# Minibinder design review: Imm26 family immunity protein

The target was the Imm26 family immunity protein from Tessaracoccus caeni.

Target sequence: MGDWFAVPLWGDAGWAVGVVARGRGAVVVGYFFGPPRTEVPRLEDVAGYRPEDAVLSGAFGFLGFKGGSWRILGRLPDWDPVLWPMPRFFRDEPITGRVFESFYSEKSPRRFLGERRVSSEEAKGGASDGLMGAEYVEIKLAKLLGVESAGGASR

Starting binder: MEIKKEILEKNKKIIFEKAKNGGMVRLNLDTIIIFVAKYKGKYYVEIDKEKEDGSYDEKEFEFEDKEEAKKFVMSLTPEVIEKLFQ

Here is the predicted structure of the unmutated complex.
């Protein structure tokens, strides 16, 4: 919790950064940021980001760190979990068009606490309810940051 | 705390269809959570049991290809899963 890290952008397109806001172990919750960078940033280069600056947020797997491709940068000395809330999670029902907000434990972010129906307007800008694999995050960030390589080659 | 066999059987059939493009798919079975993920050409099945302190007892299985991972998941029963955490 509070660890900053660099994510390789799919297609050898550089680096993005992210931070773990909640959880430990194989699945954590956090935020990811641009701009895309040509080199792995230093820890001091991530100062000044806020949750509202994120281009992607949600729950994700830790396999990138286990495989060695994702680089841990460290923890800023002024880390404050109050300033880094749990994201709000939303899901759509495709056929009905209903939208739900899902609640998860901050202590155990894999533990579902319940859901309530919300408007689609209320869900705008929130995190998608679900788990992002490390490879999905690498691909998604490259697309969101406008650096996806020609041909969309798979690794 | 009893894993419902019918829910497990239904969801394990579709869990791999949703793990495309490096996705990670979760199946919640009370205190048990099953994840399937693809990363760097390998497939991973993780079976987690939530402990009372909010941490997890995590069992990870790595497979070189999708078909071996599918065979593993399709072999899971409530009894097999419960034995993993004895």

All structures and binding effects described here, however plausible, were computed rather than measured.

## N28W+Y39I+K40M

Against the starting design, N28W+Y39I+K40M was computed to be strongly negative for binding. Binder Y39, on strand 2, had rested against target L63, G64, A134 and E135 and hydrogen-bonded to E138. Loop residue K40 had hydrogen-bonded to target S69, while N28 on strand 1 only grazed target R110. Isoleucine lacks tyrosine's ring and hydroxyl, a plausible cost, but the variant could not be placed reliably and no single substitution could be blamed.

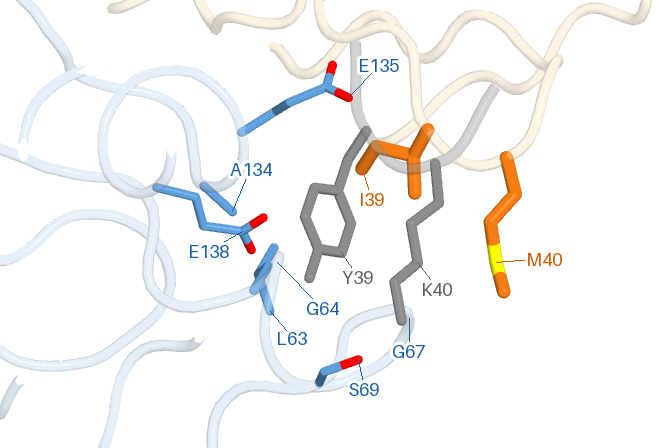
Y39I and K40M near target L63, S69 and E138, with old side chains gray, new ones orange and target residues blue. Each close-up shows one of several predicted models, with close polar atoms joined by dashes; the description keeps to bonds found in a majority of the models.

## K40L+E60L+P78F

K40L+E60L+P78F likely made a better binder than the starting design, and the variant became the current lead. L40 gave up the hydrogen bond to target S69. On strand 4, L60 kept contact with target K66 without the salt bridge, while F78 in helix 3 stayed off the interface. Elsewhere, binder R26 gained a hydrogen bond to the target's R110 backbone, and binder Y56 lost one to S108. The polar bonds at 40 and 60 appeared dispensable, though the source of the gain was unclear.

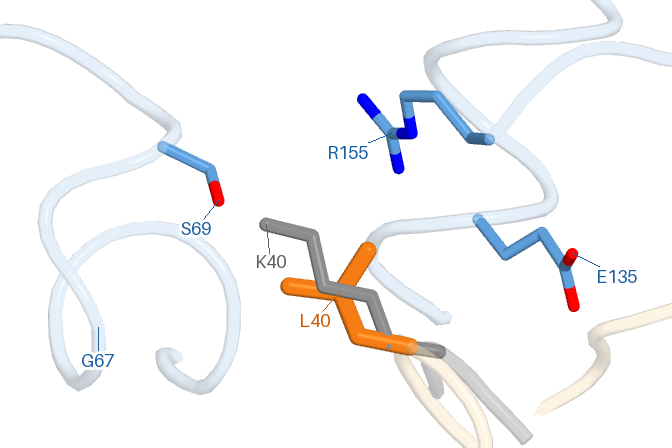
K40L beside target S69 and R155.

## I33T+A37I+Y39F

The binder with I33T+A37I+Y39F was predicted to be a much weaker hit than the current lead. On strand 2, I33 had leaned on target R110 and A37 had brushed target L63. The substitutions made position 33 more polar, enlarged 37 and removed the hydroxyl that bonded to target E138. With no dependable bound structure, any of them could have been responsible.

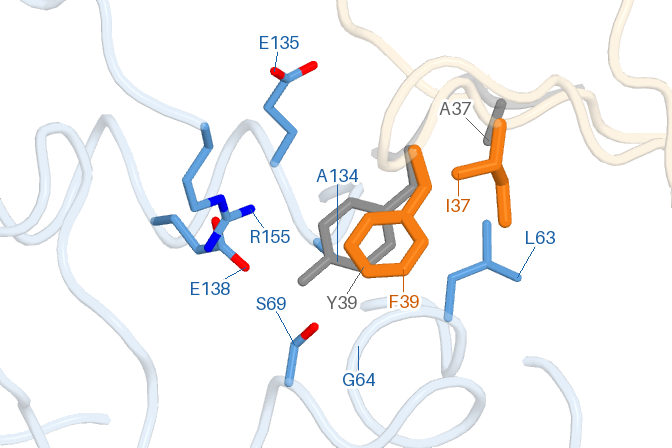
Y39F and A37I near target L63 and E138, with the variant laid onto the earlier design's pose.

## K38V

With K38V, predicted affinity was maintained, and the current lead stayed. Lysine and valine at this strand 2 position both only skimmed target E135, suggesting that the charge contributed little.

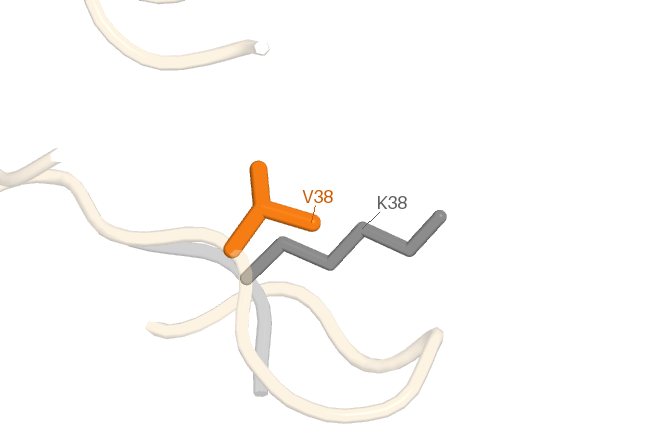
K38V, with no target residue close enough to be drawn.

## R26D

Compared with the current lead, R26D was computed to be negative for binding. On strand 1, aspartate kept the contact with target L131 and replaced arginine's hydrogen bond to the R110 backbone with a salt bridge to its side chain. However, binder I33, D48 and Y56 all lost their contacts with R110. The new carboxylate probably drew that arginine away from a better set of partners.

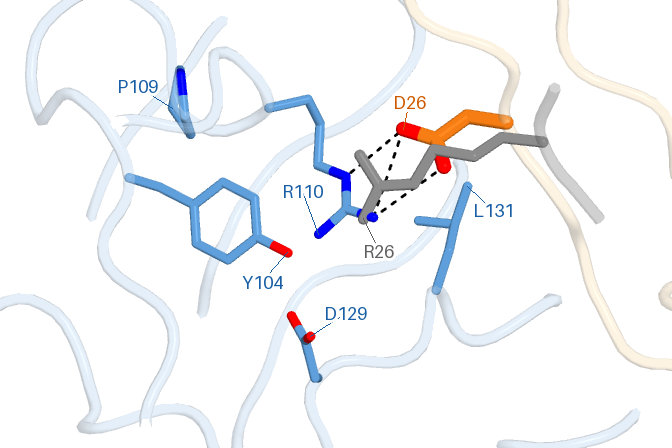
R26D near target R110 and L131.

## E58W

E58W likely made a far poorer binder than the current lead. E58, on strand 4, had formed a salt bridge with target R110 and a hydrogen bond to the target's A26 backbone. Tryptophan made neither and only brushed target A26 and K66, suggesting that bulk could not replace a well-placed carboxylate.

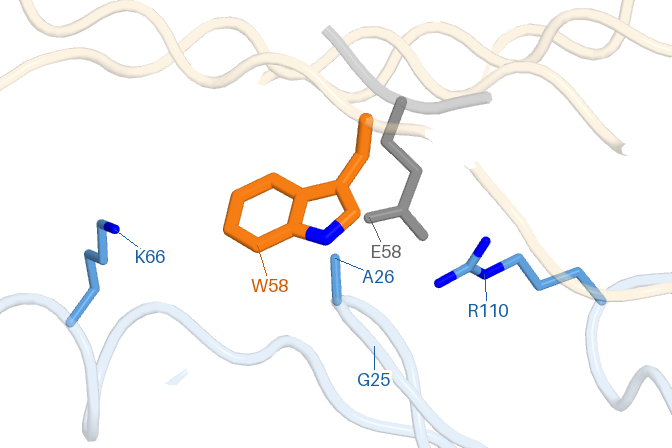
E58W among target A26, K66 and R110.

## I14T+G23I+M24I

The binder with I14T+G23I+M24I was predicted to be a stronger hit and became the current lead. In the loop before strand 1, I23 settled against target Y136, where glycine had only grazed G133. I24 kept methionine's contacts with target L131 and G133, traded G61 for M132 and added a backbone-to-backbone hydrogen bond with L131. Binder G22 switched its backbone bond from target Y136 to G133, and binder R26 lost its bond to R110. Position 14, in helix 1, stayed off the interface. A closer loop fit plausibly explained the gain, though no substitution was tested alone.

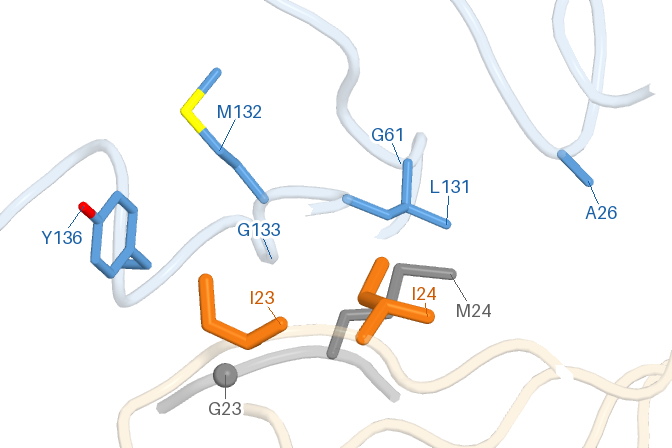
M24I and G23I near target L131, M132, G133 and Y136.

## K18R+Y43W+A69G

With K18R+Y43W+A69G, predicted affinity improved, and the variant became the current lead. These binder positions, in helix 1, strand 3 and helix 2 respectively, made no lasting target contact before or after. The contacts did not explain the gain.

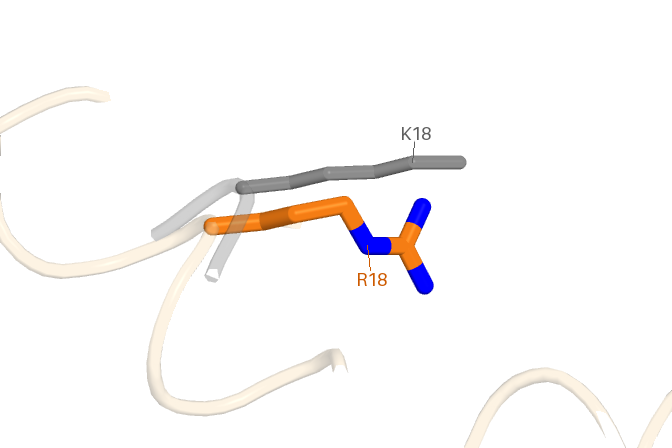
K18R, with no target residue near enough to be shown.

## N28W+A37K+Y39T

Against the current lead, N28W+A37K+Y39T was computed to be strongly negative for binding, and no reliable complex emerged. Larger side chains replaced binder N28 and A37, which had lightly touched target R110 and L63 respectively. Threonine at 39 offered a hydroxyl but was probably too short to cover the tyrosine's patch or reach target E138. Crowding at 28 or 37 was also possible.

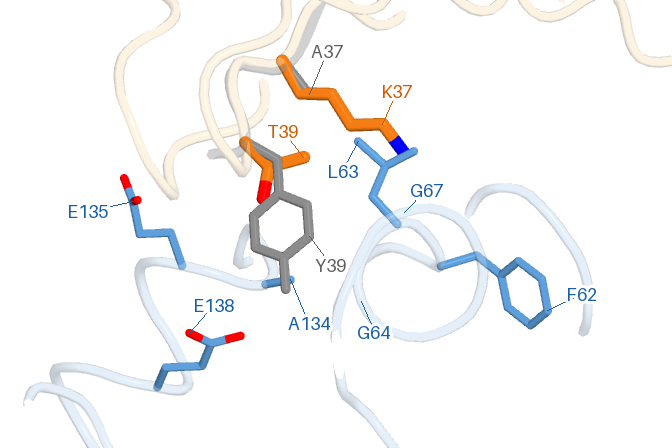
Y39T and A37K near target L63, A134 and E138, with the variant overlaid on the earlier design's pose.

## I33V+D48N+E50A

I33V+D48N+E50A likely made a far poorer binder than the current lead. The shorter V33 lost contact with target R110. On strand 3, N48 reduced a salt bridge with R110 to a hydrogen bond, and A50 lost the salt bridge with target R111. Binder R26 regained its bond to the R110 backbone, which apparently could not offset the looser hold on both arginines.

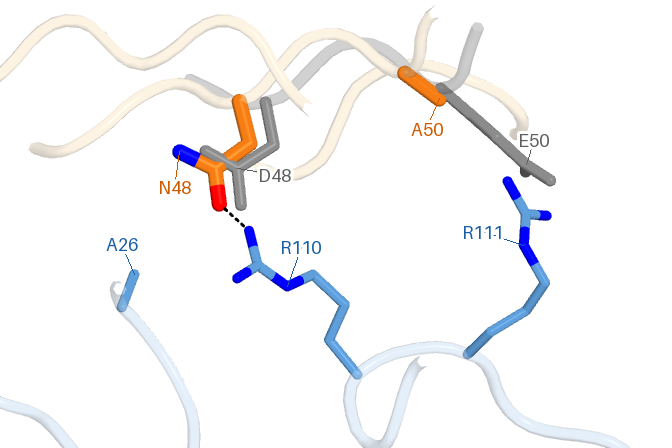
D48N and E50A beside target R110 and R111.

## E50W

The binder with E50W was predicted to be a much weaker hit than the current lead, and its position on the target was uncertain. This substitution alone removed the carboxylate paired with target R111. Together with the alanine variant, it suggested that the charge mattered, although tryptophan's bulk may have added to the loss.

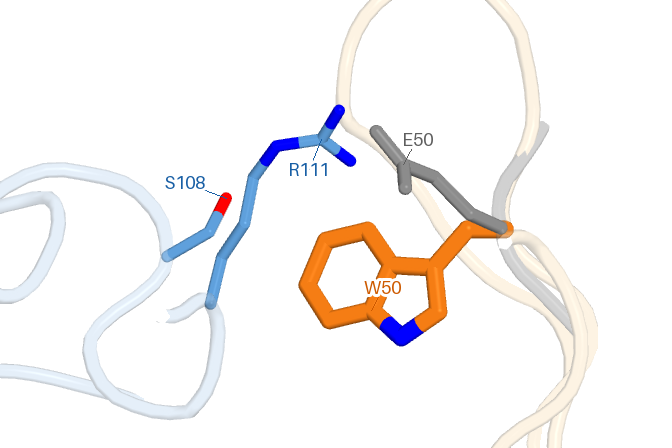
E50W near target S108 and R111.

## I23V+I24F+R26K

With I23V+I24F+R26K, predicted affinity worsened sharply relative to the current lead. V23 no longer reached target Y136. F24 touched target G61, L131 and G133, as methionine had, but lacked isoleucine's M132 contact and backbone bond to L131. K26 exchanged contact with L131 for a hydrogen bond to the target's R110 backbone. These conservative changes seemed to undo the loop's close fit.

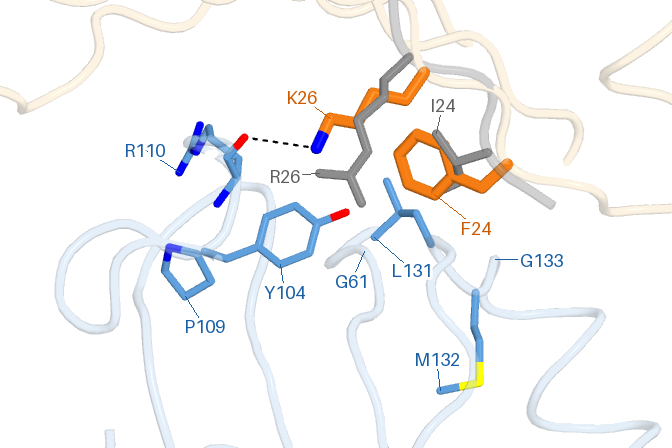
I24F and R26K near target R110, L131 and G133.

## I24Q+Y44F+E58Q

Compared with the current lead, I24Q+Y44F+E58Q was computed to be strongly negative for binding. Q24 still touched target L131 but lost the backbone bond and the contacts with M132 and G133. Neutral Q58 lost the salt bridge to target R110, while F44 on strand 3 kept tyrosine's contact with target L63. Positions 24 and 58 were therefore the likelier causes.

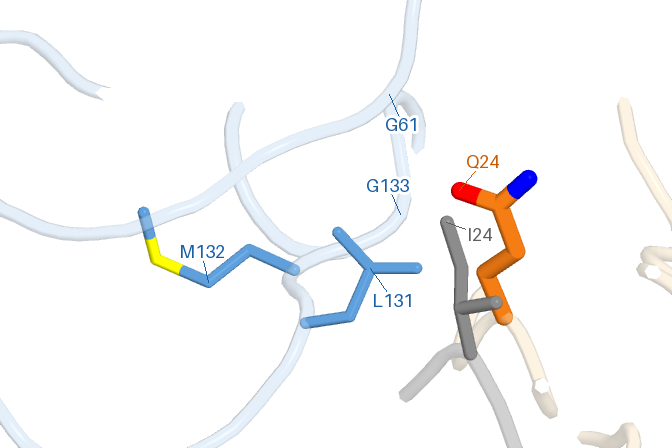
I24Q beside target L131, M132 and G133.

## A19L

A19L likely made a better binder, and the variant became the current lead. Neither side chain at this loop position held a target contact. Elsewhere, binder Y39 regained close contact with target E138, and binder E58 recovered its hydrogen bond to the target's A26 backbone. The effect was presumably indirect, perhaps a small shift in how the binder sat.

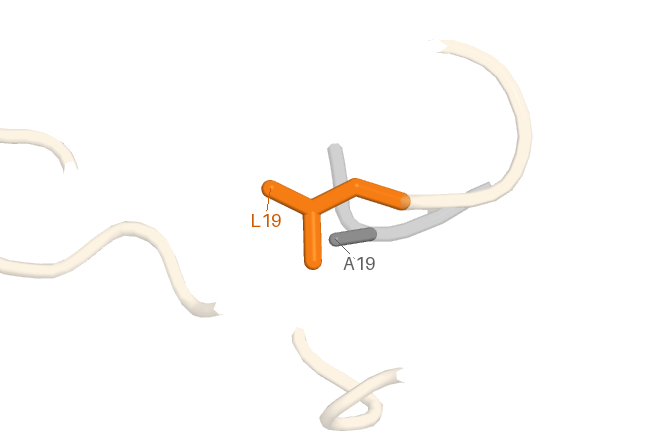
A19L, with no target residue within drawing range.

## R26M+K38E+Y39F

The binder with R26M+K38E+Y39F was predicted to be a much weaker hit than the current lead and had no trustworthy bound structure. Binder R26 had lain against target L131, while K38 had no lasting contact. F39 again lacked the hydroxyl for target E138, a recurring suspect, although the charge changes at 26 and 38 could also have contributed.

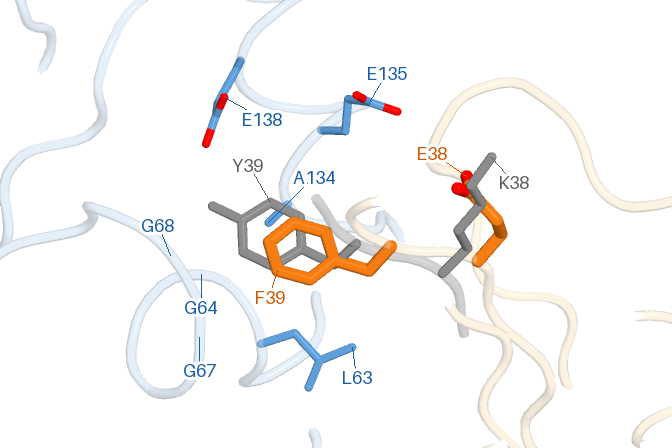
Y39F and K38E near target L63, E135 and E138.

## What the predictions favored

The best design was the A19L variant, which carried I14T+K18R+A19L+G23I+M24I+K40L+Y43W+E60L+A69G+P78F. It was predicted to bind far better than the start, with a confidently modelled interface.

Final binder: MEIKKEILEKNKKTIFERLKNGIIVRLNLDTIIIFVAKYLGKWYVEIDKEKEDGSYDEKLFEFEDKEEGKKFVMSLTFEVIEKLFQ

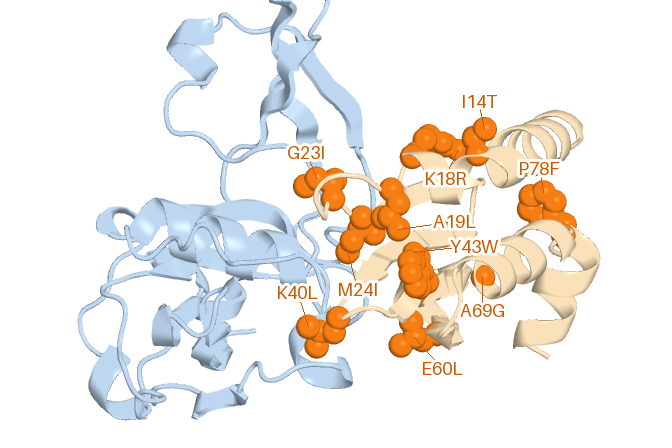
The final complex, with the target pale blue, the binder pale orange and side chains differing from the start as orange spheres.

The predictions favored acidic side chains facing the target's arginines: binder D48 and E58 for R110, and E50 for R111. Binder I33 and Y56 also lay against R110. Single substitutions supported E50 and E58 directly, while an extra acid at 26 appeared to disrupt the arrangement.

Along target L131 to Y136, the predictions favored isoleucines at binder 23 and 24, with backbone hydrogen bonds from 22 and 24, and with R26 and F35 against L131. Binder Y39 covered the patch around target L63 and A134 and bonded to E138, with Y44 also against L63. Every variant replacing Y39 fared far worse, though each carried other substitutions.

Binder positions 38, 40 and 60 tolerated aliphatic side chains. The changes to avoid, on these predictions, were removing the acids at 48, 50 and 58, adding one at 26, shortening the isoleucines at 23 and 33, placing an aromatic or polar residue at 24, and giving up the tyrosine at 39.